# A nanobody against Plasmodium mitochondrial ribosomal protein S6-2

An isoleucine on a strand of Plasmodium mitochondrial ribosomal protein S6-2 was the landmark of this site. The starting nanobody gathered hydrophobic CDR3 side chains around it, while CDR2 and the framework lay along a neighbouring helix. All structures and outcomes here were computed rather than measured, with each effect judged by comparing predicted interfaces.

Target: MVLYESYIALNKHIKKDDVKNLMKNFNFIVNKHNGNIISINDLGWRKFAFCIKKPNVGTFHFGRFYCITFYSNGKSIKDLNEFFHSNTFILRFLNVKMKYRSNFLVAPFSYINE

Starting nanobody: DVQLQESGGGSVQAGGSLTLSCTASGLSFKYHNMGWYRQAPGKERELIATIFVSGLEVYKDSVQGRFIITRDNTGDNTKSTVTLQMNRLKPEDTAVYYCNTFNIRTLEKTWGQGTRVTVSS

Here is the predicted structure of the unmutated complex.
């Protein structure tokens, strides 16, 4: 079990209910592999350096970014990738494996939340 | 030694309601995501509801709109409680229900002992 961050950029047309459903599915995928979501962070609207073209959907200059921090294993990453590729609301995604699995995990979260 | 205690299980007829509670001795749920899981006979334990530290609630599709997870974080250091209000119960909801906590600071999980729910038709 290690820490991951998923950065996702969402389509500007996404509705609140669709974001909720996305986070629900994310949560169940992670929990299926005995992991847990730590936090869901809304990073807001951001302009892409280069526009994103999605076939049969359109061209996008902006996205709504989220960072989901979670504790899990590599099996959840495989399932999350399949979920992200099938979701038309997700313009870009990136999964990052965190190196802060042991002593740093206790201190950084305490420090950040103060 | 911290333990979670589920209560409120029992038998009810289809269409009825039950409220489950999960209590921890000497613990505040301030840094905990809370979950309710259930395990029907012969099946794997499944997550049915989560309430995050932020207050966001997510539900399995089969219970969405029928079950409500809540937590009481109001001020009493001797009592920390999360509840699952279960409405419009179906025979398919028959299972042992487990409370689970995940501490987002320590990455530690804690499980309750389980409380049995039986829904008769």
């Amino acid at each position: 079990m290690v820490l991951y961050e998923s950065y996702i950029a969402l389509n500007k047309h996404i509705k609140k209910d669709d974001v909720k459903n996305l986070m629900k599915n994310f949560n169940f995928i992670v929990n299926k592999h005995n992991g847990n979501i730590i936090s869901i962070n809304d990073l807001g609207w951001r302009k892409f350096a280069f526009c994103i073209k999605k076939p049969n959907v359109g061209t996008f200059h902006f996205g709504r970014f989220y960072c989901i921090t979670f504790y899990s294993n590599g099996k959840s990453i495989k399932d999350l990738n399949e979920f992200f590729h099938s979701n038309t609301f997700i313009l870009r995604f990136l999964n990052v494996k965190m190196k802060y699995r042991s002593n740093f995990l206790v201190a950084p979260f305490s420090y950040i939340n103060e | 030694d911290v333990q979670l205690q589920e209560s409120g299980g029992g038998s009810v007829q289809a269409g009825g309601s039950l409220t489950l509670s999960c209590t921890a001795s000497g613990l505040s749920f301030k840094y905990h995501n809370m979950g309710w899981y259930r395990q029907a006979p012969g099946k794997e334990r499944e997550l049915i509801a989560t309430i995050f530290v932020s207050g966001l609630e997510v539900y399995k599709d089969s219970v969405q709109g029928r079950f409500i997870i809540t937590r009481d974080n109001t001020g009493d250091n001797t009592k920390s409680t999360v509840t699952l209000q279960m409405n419009r119960l179906k025979p398919e909801d028959t299972a042992v229900y487990y409370c689970n906590t995940f501490n987002i600071r320590t990455l530690e999980k804690t499980w309750g002992q389980g409380t049995r729910v039986t829904v008769s038709s």

Numbering runs sequentially along each chain and follows no antibody scheme. Each round was built on, and compared with, the best design so far, called the working design.

## CDR3 on the strands, and the CDR1 flank

Round 1 changed phenylalanine 102 to histidine and leucine 107 to tyrosine. Both CDR3 residues had rested on the target's Ile38 and Tyr71, with Phe102 also reaching its Asn36 and Leu107 its Leu3. In the modelled complex, the variant bound far less favorably than the working design. It had no reliable pose, perhaps because both changes put polar groups into a hydrophobic cluster.

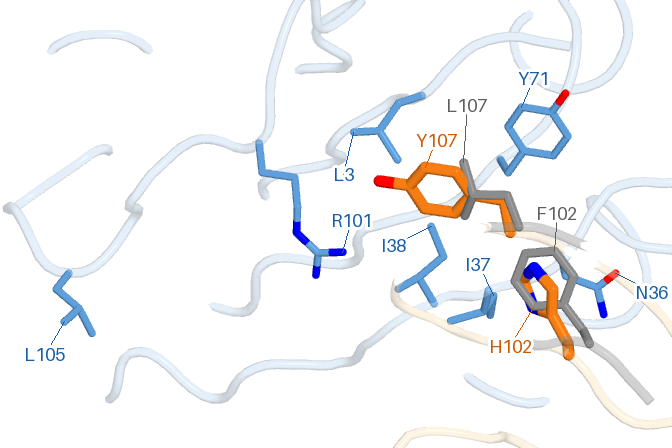
Phenylalanine 102 to histidine and leucine 107 to tyrosine, with old side chains gray, new ones orange, and target residues including Leu3, Ile38 and Tyr71 blue. Here and below, any dashes link polar atoms that lie close in one sampled model; a bond that most other predictions lack is treated as absent in the text.

Round 2 changed lysine 30 to arginine in CDR1, where the lysine had no lasting contact with the target. The predicted grip was about the same as before. Arginine found no partner either, and the change was not kept.

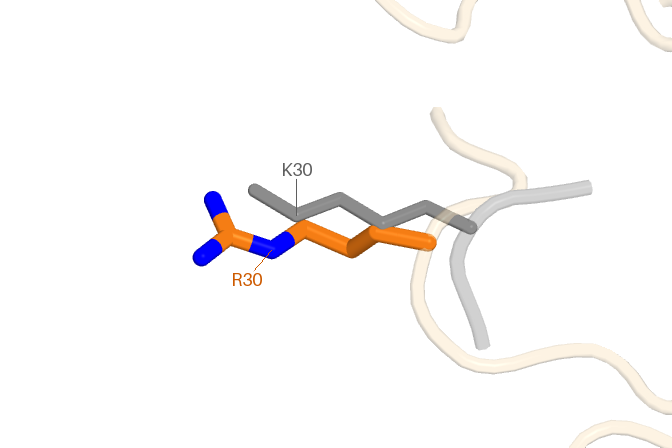
Lysine 30 to arginine, with no target residue near enough to draw.

## CDR2 along the helix, and the edges of CDR3

Round 3 changed valine 58 to tryptophan and lysine 109 to tyrosine. The valine had sat against the target's Lys24 and Asn27, and the lysine had hydrogen-bonded to its Asn34 backbone. Predicted affinity fell sharply. The nanobody could not be placed with confidence, so crowding at the helix and loss of that hydrogen bond were only possible explanations.

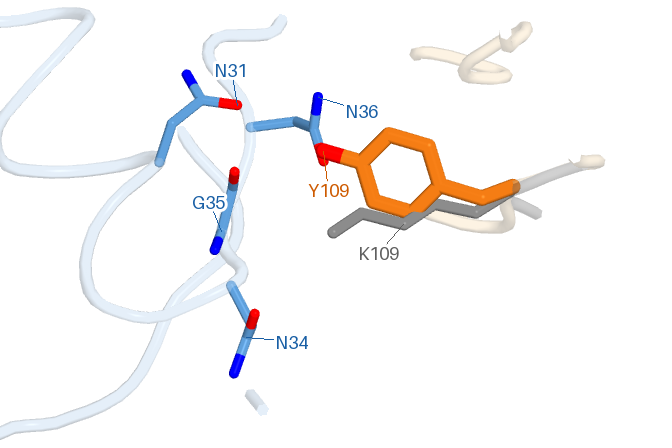
Lysine 109 to tyrosine, laid onto the earlier pose beside target Asn31, Asn34, Gly35 and Asn36.

Round 4 changed tyrosine 59 to methionine, at a CDR2 position that only grazed the target's Lys24 and Phe28. The variant was predicted to bind more favorably and became the working design. Methionine touched those residues just as lightly. Nearby, however, the binder's Leu56 now met target Lys20, and its Glu57 gained a salt bridge and a backbone hydrogen bond to that lysine, while its Leu107 left target Leu3. The benefit was probably indirect, through the way CDR2 settled on the helix.

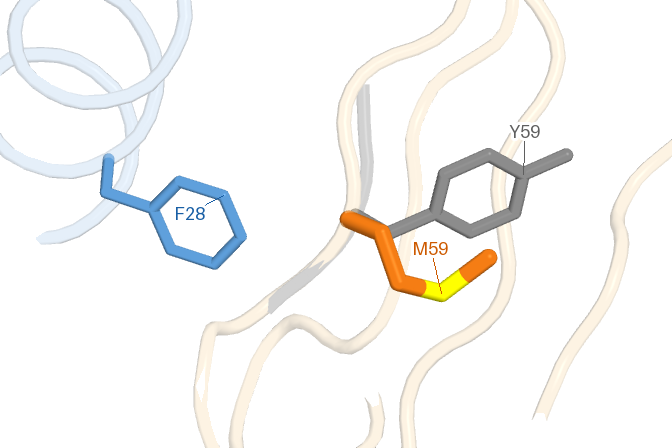
Tyrosine 59 to methionine beside target Phe28.

Round 5 changed phenylalanine 52 to tyrosine and isoleucine 104 to leucine. The ring had covered the target's Asn27 and Ile37, and the isoleucine its Ile38. The computed grip was far looser. No dependable pose emerged to show whether the added hydroxyl, the shifted branch or both were responsible.

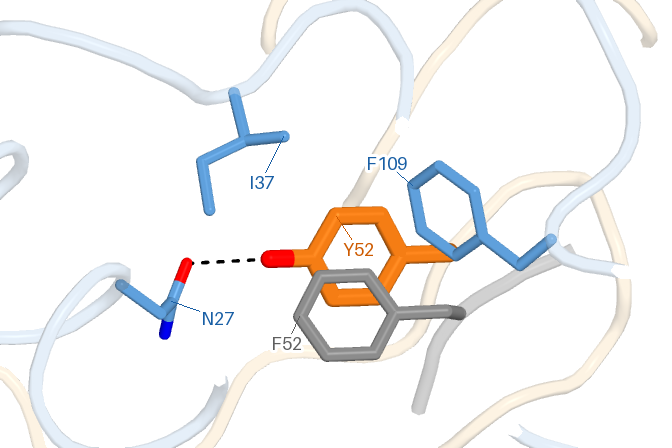
Phenylalanine 52 to tyrosine near target Asn27, Ile37 and Phe109.

Round 6 changed leucine 56 to phenylalanine and arginine 105 to aspartate. The leucine had leaned on target Lys20, while the arginine only brushed target Leu105 and Val106. Expected affinity dropped steeply. The nanobody took a different pose, with Phe56 against the target's Tyr71, Ser102, Val106 and Pro108, and Asp105 packed and hydrogen-bonded to its Tyr111. These contacts apparently made a poor substitute for the original arrangement.

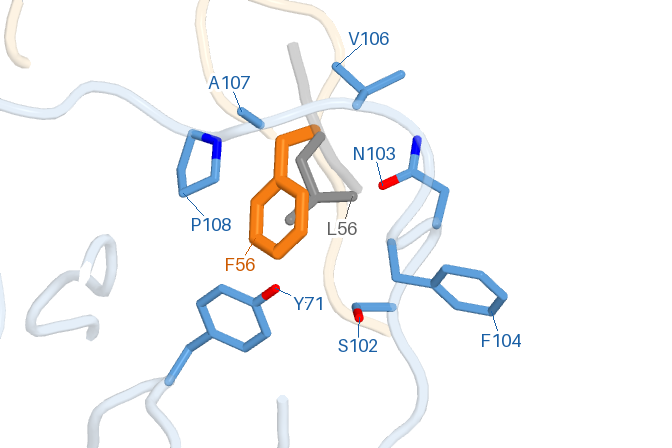
Leucine 56 to phenylalanine, with the old binder laid onto the new pose near target Tyr71, Ser102, Val106 and Pro108.

## The CDR3 cluster around target Ile38

Round 7 changed phenylalanine 102 to valine and threonine 106 to tyrosine. The phenylalanine had lain over target Asn36 and Ile38, and the threonine had no regular partner. Modelled binding was much less favorable, and the pose was uncertain. Valine may have been too short to replace the ring, although the tyrosine could also have contributed.

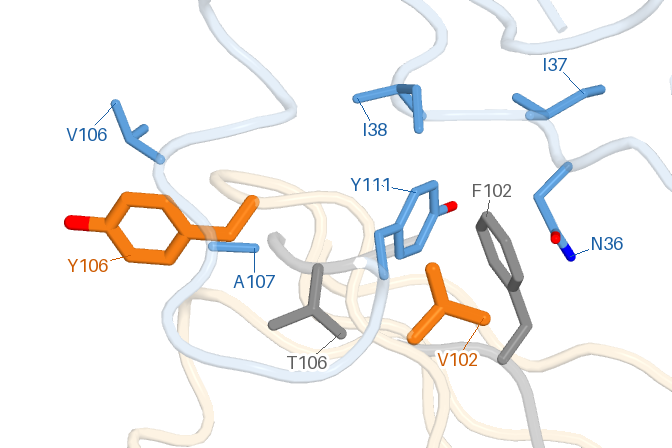
Phenylalanine 102 to valine and threonine 106 to tyrosine near target Asn36, Ile38, Val106 and Tyr111.

Round 8 changed phenylalanine 102 to histidine alone, again replacing the ring over target Asn36 and Ile38. The predicted grip loosened greatly. Histidine kept Asn36 but lost Ile38, and the binder's Lys109 lost its bond to target Asn34. New contacts from the binder's Asn33, Phe52 and Leu56 to the target's Ile38 backbone, Ile40 and Met23, respectively, did not compensate. A smaller, more polar ring seemed a poor cover for the isoleucine.

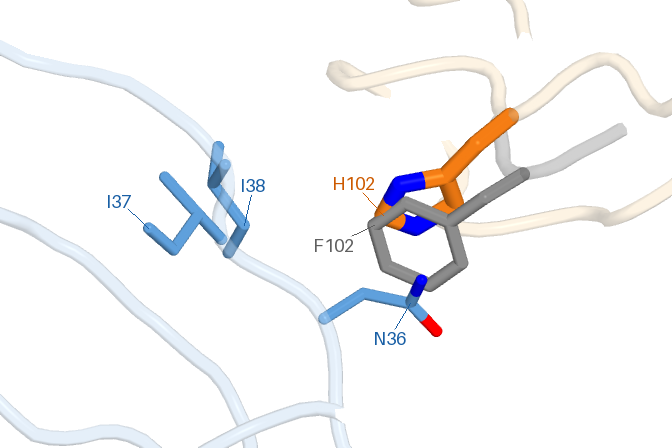
Phenylalanine 102 to histidine beside target Asn36, Ile37 and Ile38.

Round 9 changed isoleucine 104 and threonine 106 both to phenylalanine. Only the isoleucine had a steady contact, with target Ile38. Computed affinity fell. Phe104 still met Ile38 and Phe106 found no partner, but the binder's Leu107 came off Ile38 and its Phe52 off target Asn27. A ring at 104 may have crowded its neighbours.

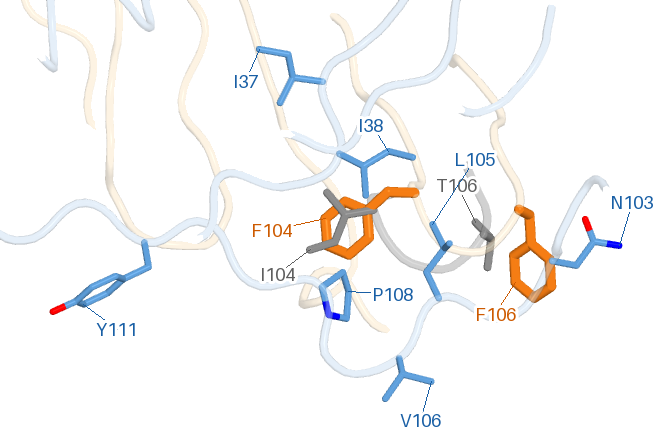
Isoleucine 104 and threonine 106 to phenylalanine near target Ile37, Ile38, Val106 and Tyr111.

Round 10 changed phenylalanine 102 to histidine and arginine 105 to aspartate. The former had covered target Asn36 and Ile38, and the latter had skimmed target Leu105 and Val106. The variant was predicted to bind far less favorably, with no trustworthy pose. Given round 8, the histidine could have been enough to cause this.

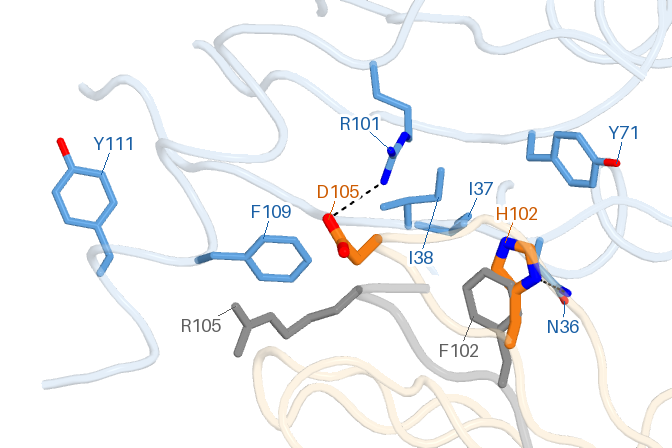
Phenylalanine 102 to histidine and arginine 105 to aspartate near target Asn36, Ile38, Tyr71 and Tyr111.

## From target Lys20 across to Ile37

Round 11 changed glutamate 57 to aspartate and glutamate 108 to alanine. Glu57 had held target Lys20 through a salt bridge and a backbone hydrogen bond, while Glu108 had no stable contact. The modelled grip tightened, and both changes entered the working design. Asp57 kept both links, the binder's Phe52 gained target Ile40, and its Leu56 left Lys20. The shorter acid may have drawn CDR2 into a better position, but its effect was not separated from the alanine's.

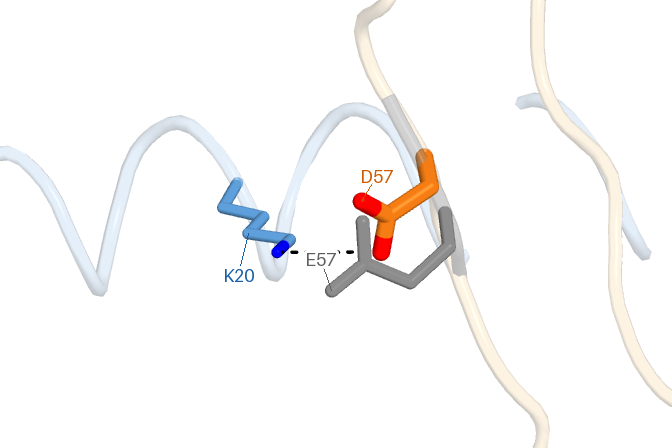
Glutamate 57 to aspartate beside target Lys20.

Round 12 changed phenylalanine 52 to tyrosine and valine 58 to glutamate. The ring had spanned target Asn27, Ile37 and Ile40, and the valine had touched target Lys24 and Asn27. Predicted affinity declined. Both new side chains hydrogen-bonded to Asn27 and Glu58 stayed against Lys24, but Tyr52 abandoned the isoleucines for target Phe109, and the binder's Asp57 released target Lys20. The new hydrogen bonds probably did not repay the lost packing and charge pairing.

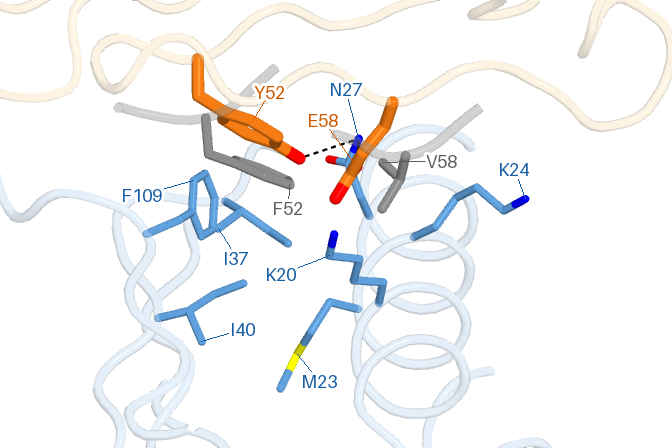
Phenylalanine 52 to tyrosine and valine 58 to glutamate near target Lys24, Asn27, Ile37 and Phe109.

Round 13 changed phenylalanine 52 to leucine and isoleucine 104 to valine. The first had contacted target Asn27, Ile37 and Ile40, the second target Ile38. In the computed complex, the variant bound about as favorably as the working design, which was retained. Leu52 kept only Ile37, and Val104 stayed on Ile38. Elsewhere the binder's Leu56 and Leu107 regained target Lys20 and Leu3, while its Asp57 lost the backbone hydrogen bond and its Phe102 left Ile38. With smaller hydrophobic residues, gains and losses seemed to cancel.

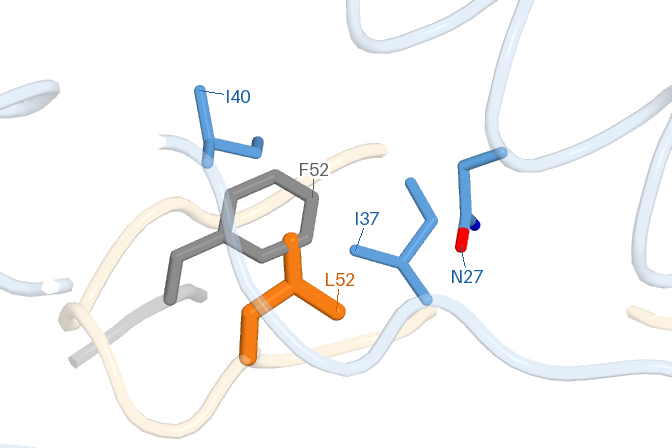
Phenylalanine 52 to leucine beside target Asn27, Ile37 and Ile40.

Round 14 changed phenylalanine 52 to tryptophan and valine 58 to asparagine. Between them, the old residues had covered target Lys24, Asn27, Ile37 and Ile40. The expected grip was much looser, and no clear pose was found. The indole may have been too bulky, or the amide too polar.

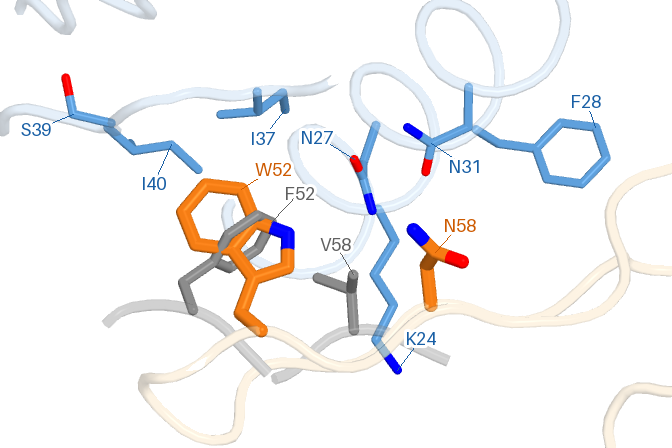
Phenylalanine 52 to tryptophan and valine 58 to asparagine near target Lys24, Asn27, Ile37 and Ile40.

## The strand's side chains and backbone

Round 15 changed isoleucine 104 to tyrosine, replacing a side chain that rested on target Ile38. Modelled affinity fell. Tyrosine still reached Ile38, and the binder's Leu56 gained target Lys20 and Met23, so the contacts did not explain the loss. Together with round 9, the result suggested that aromatic rings fit poorly here.

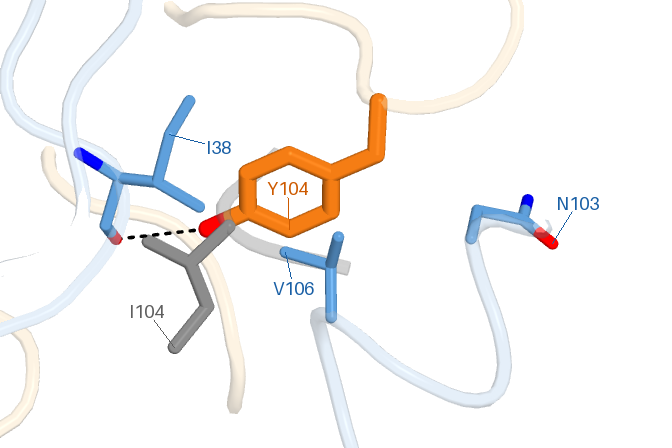
Isoleucine 104 to tyrosine, with the old binder laid onto the new pose near target Ile38, Asn103 and Val106.

Round 16 changed asparagine 33 to aspartate and leucine 107 to alanine. The CDR1 asparagine had hydrogen-bonded to the backbone of target Ile37, and the leucine had lain against target Ile38 and Tyr71. Predicted binding was far less favorable. Asp33 hardly reached Ile37, and Ala107 kept only Tyr71. Aspartate lacks the amide's hydrogen-bond donor and alanine lacks leucine's reach, so either change could have been costly.

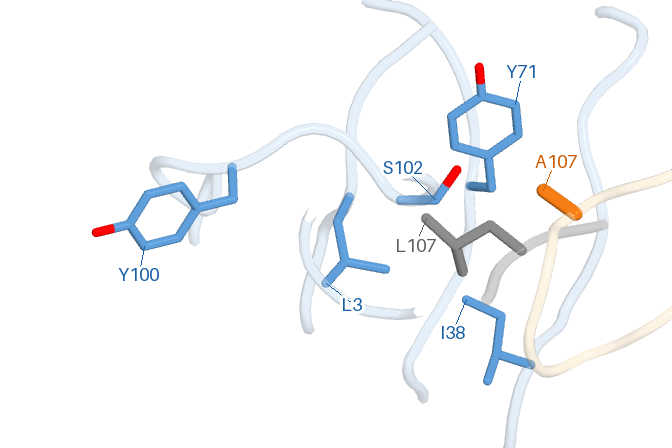
Leucine 107 to alanine near target Leu3, Ile38 and Tyr71.

## The helix face under binder position 58

Round 17 changed serine 28 to aspartate and valine 58 to leucine. The serine had no persistent contact, and the valine had touched target Lys24 and Asn27. The predicted grip was tighter, and both changes were carried forward. Leu58 kept those contacts and extended to target Lys20 and Met23, while Asp28 found no partner. The binder's Asn33 gained a hydrogen bond to the target's Ile38 backbone and its Leu107 regained target Leu3, though its Phe52 left Asn27. Fuller packing on the helix was the likelier cause, but the leucine was not tested alone.

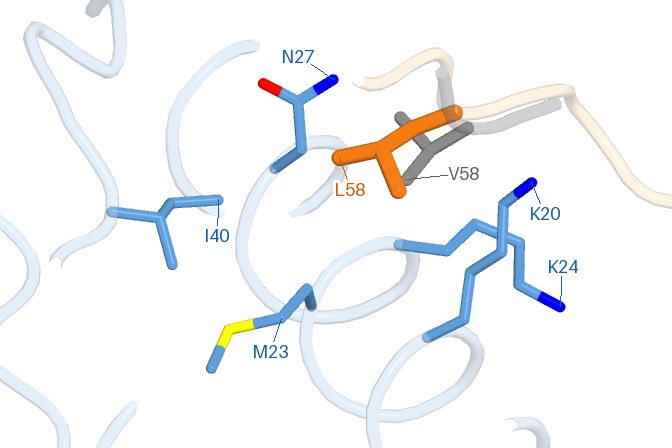
Valine 58 to leucine beside target Lys20, Met23, Lys24 and Asn27.

Round 18 changed leucine 58 to methionine, where the leucine had lain across target Lys20, Met23, Lys24 and Asn27. Computed affinity fell. Methionine kept all but Lys20, while the binder's Asp57 lost its links to that lysine and its Asn33 lost the bond to target Ile38. A flexible, unbranched chain may have braced CDR2 less well.

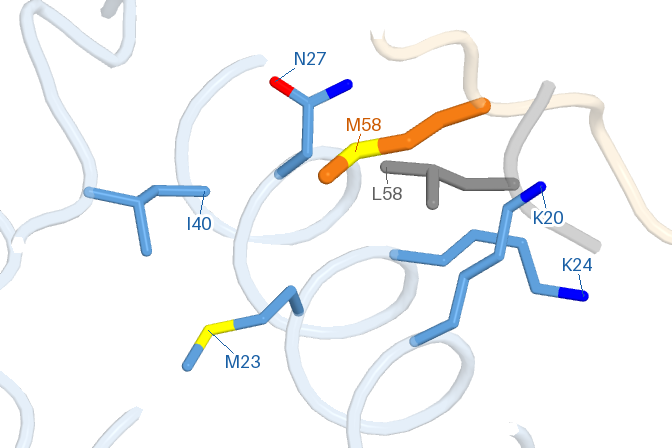
Leucine 58 to methionine beside target Lys20, Met23, Lys24 and Asn27.

## The whole interface

The best design came from round 17 and was predicted to bind far better than the start, with a confidently modelled interface. It carried serine 28 to aspartate, glutamate 57 to aspartate, valine 58 to leucine, tyrosine 59 to methionine and glutamate 108 to alanine.

Final nanobody: DVQLQESGGGSVQAGGSLTLSCTASGLDFKYHNMGWYRQAPGKERELIATIFVSGLDLMKDSVQGRFIITRDNTGDNTKSTVTLQMNRLKPEDTAVYYCNTFNIRTLAKTWGQGTRVTVSS

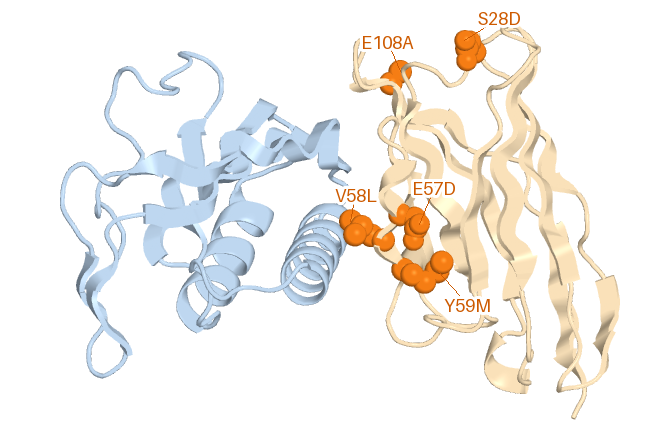
The final complex, with the target pale blue, the binder pale orange and side chains that differ from the start as orange spheres.

On the strands, the predictions favored a hydrophobic cover for target Ile38, made of phenylalanine at binder position 102, a compact branched residue such as isoleucine at 104, and leucine at 107. Beside it, they favored asparagine at 33 to bond with the target's backbone, and phenylalanine at 52 against target Ile37 and Ile40. Leucine at 52 was tolerated alongside valine at 104.

On the helix, they favored an acid at binder position 57 paired with target Lys20, leucine at 58 against target Met23 and the neighbouring lysines, and methionine over tyrosine at 59. The binder's Tyr37, Leu47, Thr50, Lys60 and Asp61 held the target's Lys24, Asn27, Phe28 and Asn31, but were never varied.

The clearest things to avoid, each tested alone, were histidine at binder position 102, tyrosine at 104 and methionine in place of leucine at 58. Paired changes also argued, less directly, against larger rings at 52, polar or very bulky residues at 58, and an acid at 33 with alanine at 107. Overall, the predictions favored well-fitted hydrophobic side chains that preserved the backbone hydrogen bonds and the salt bridge to target Lys20.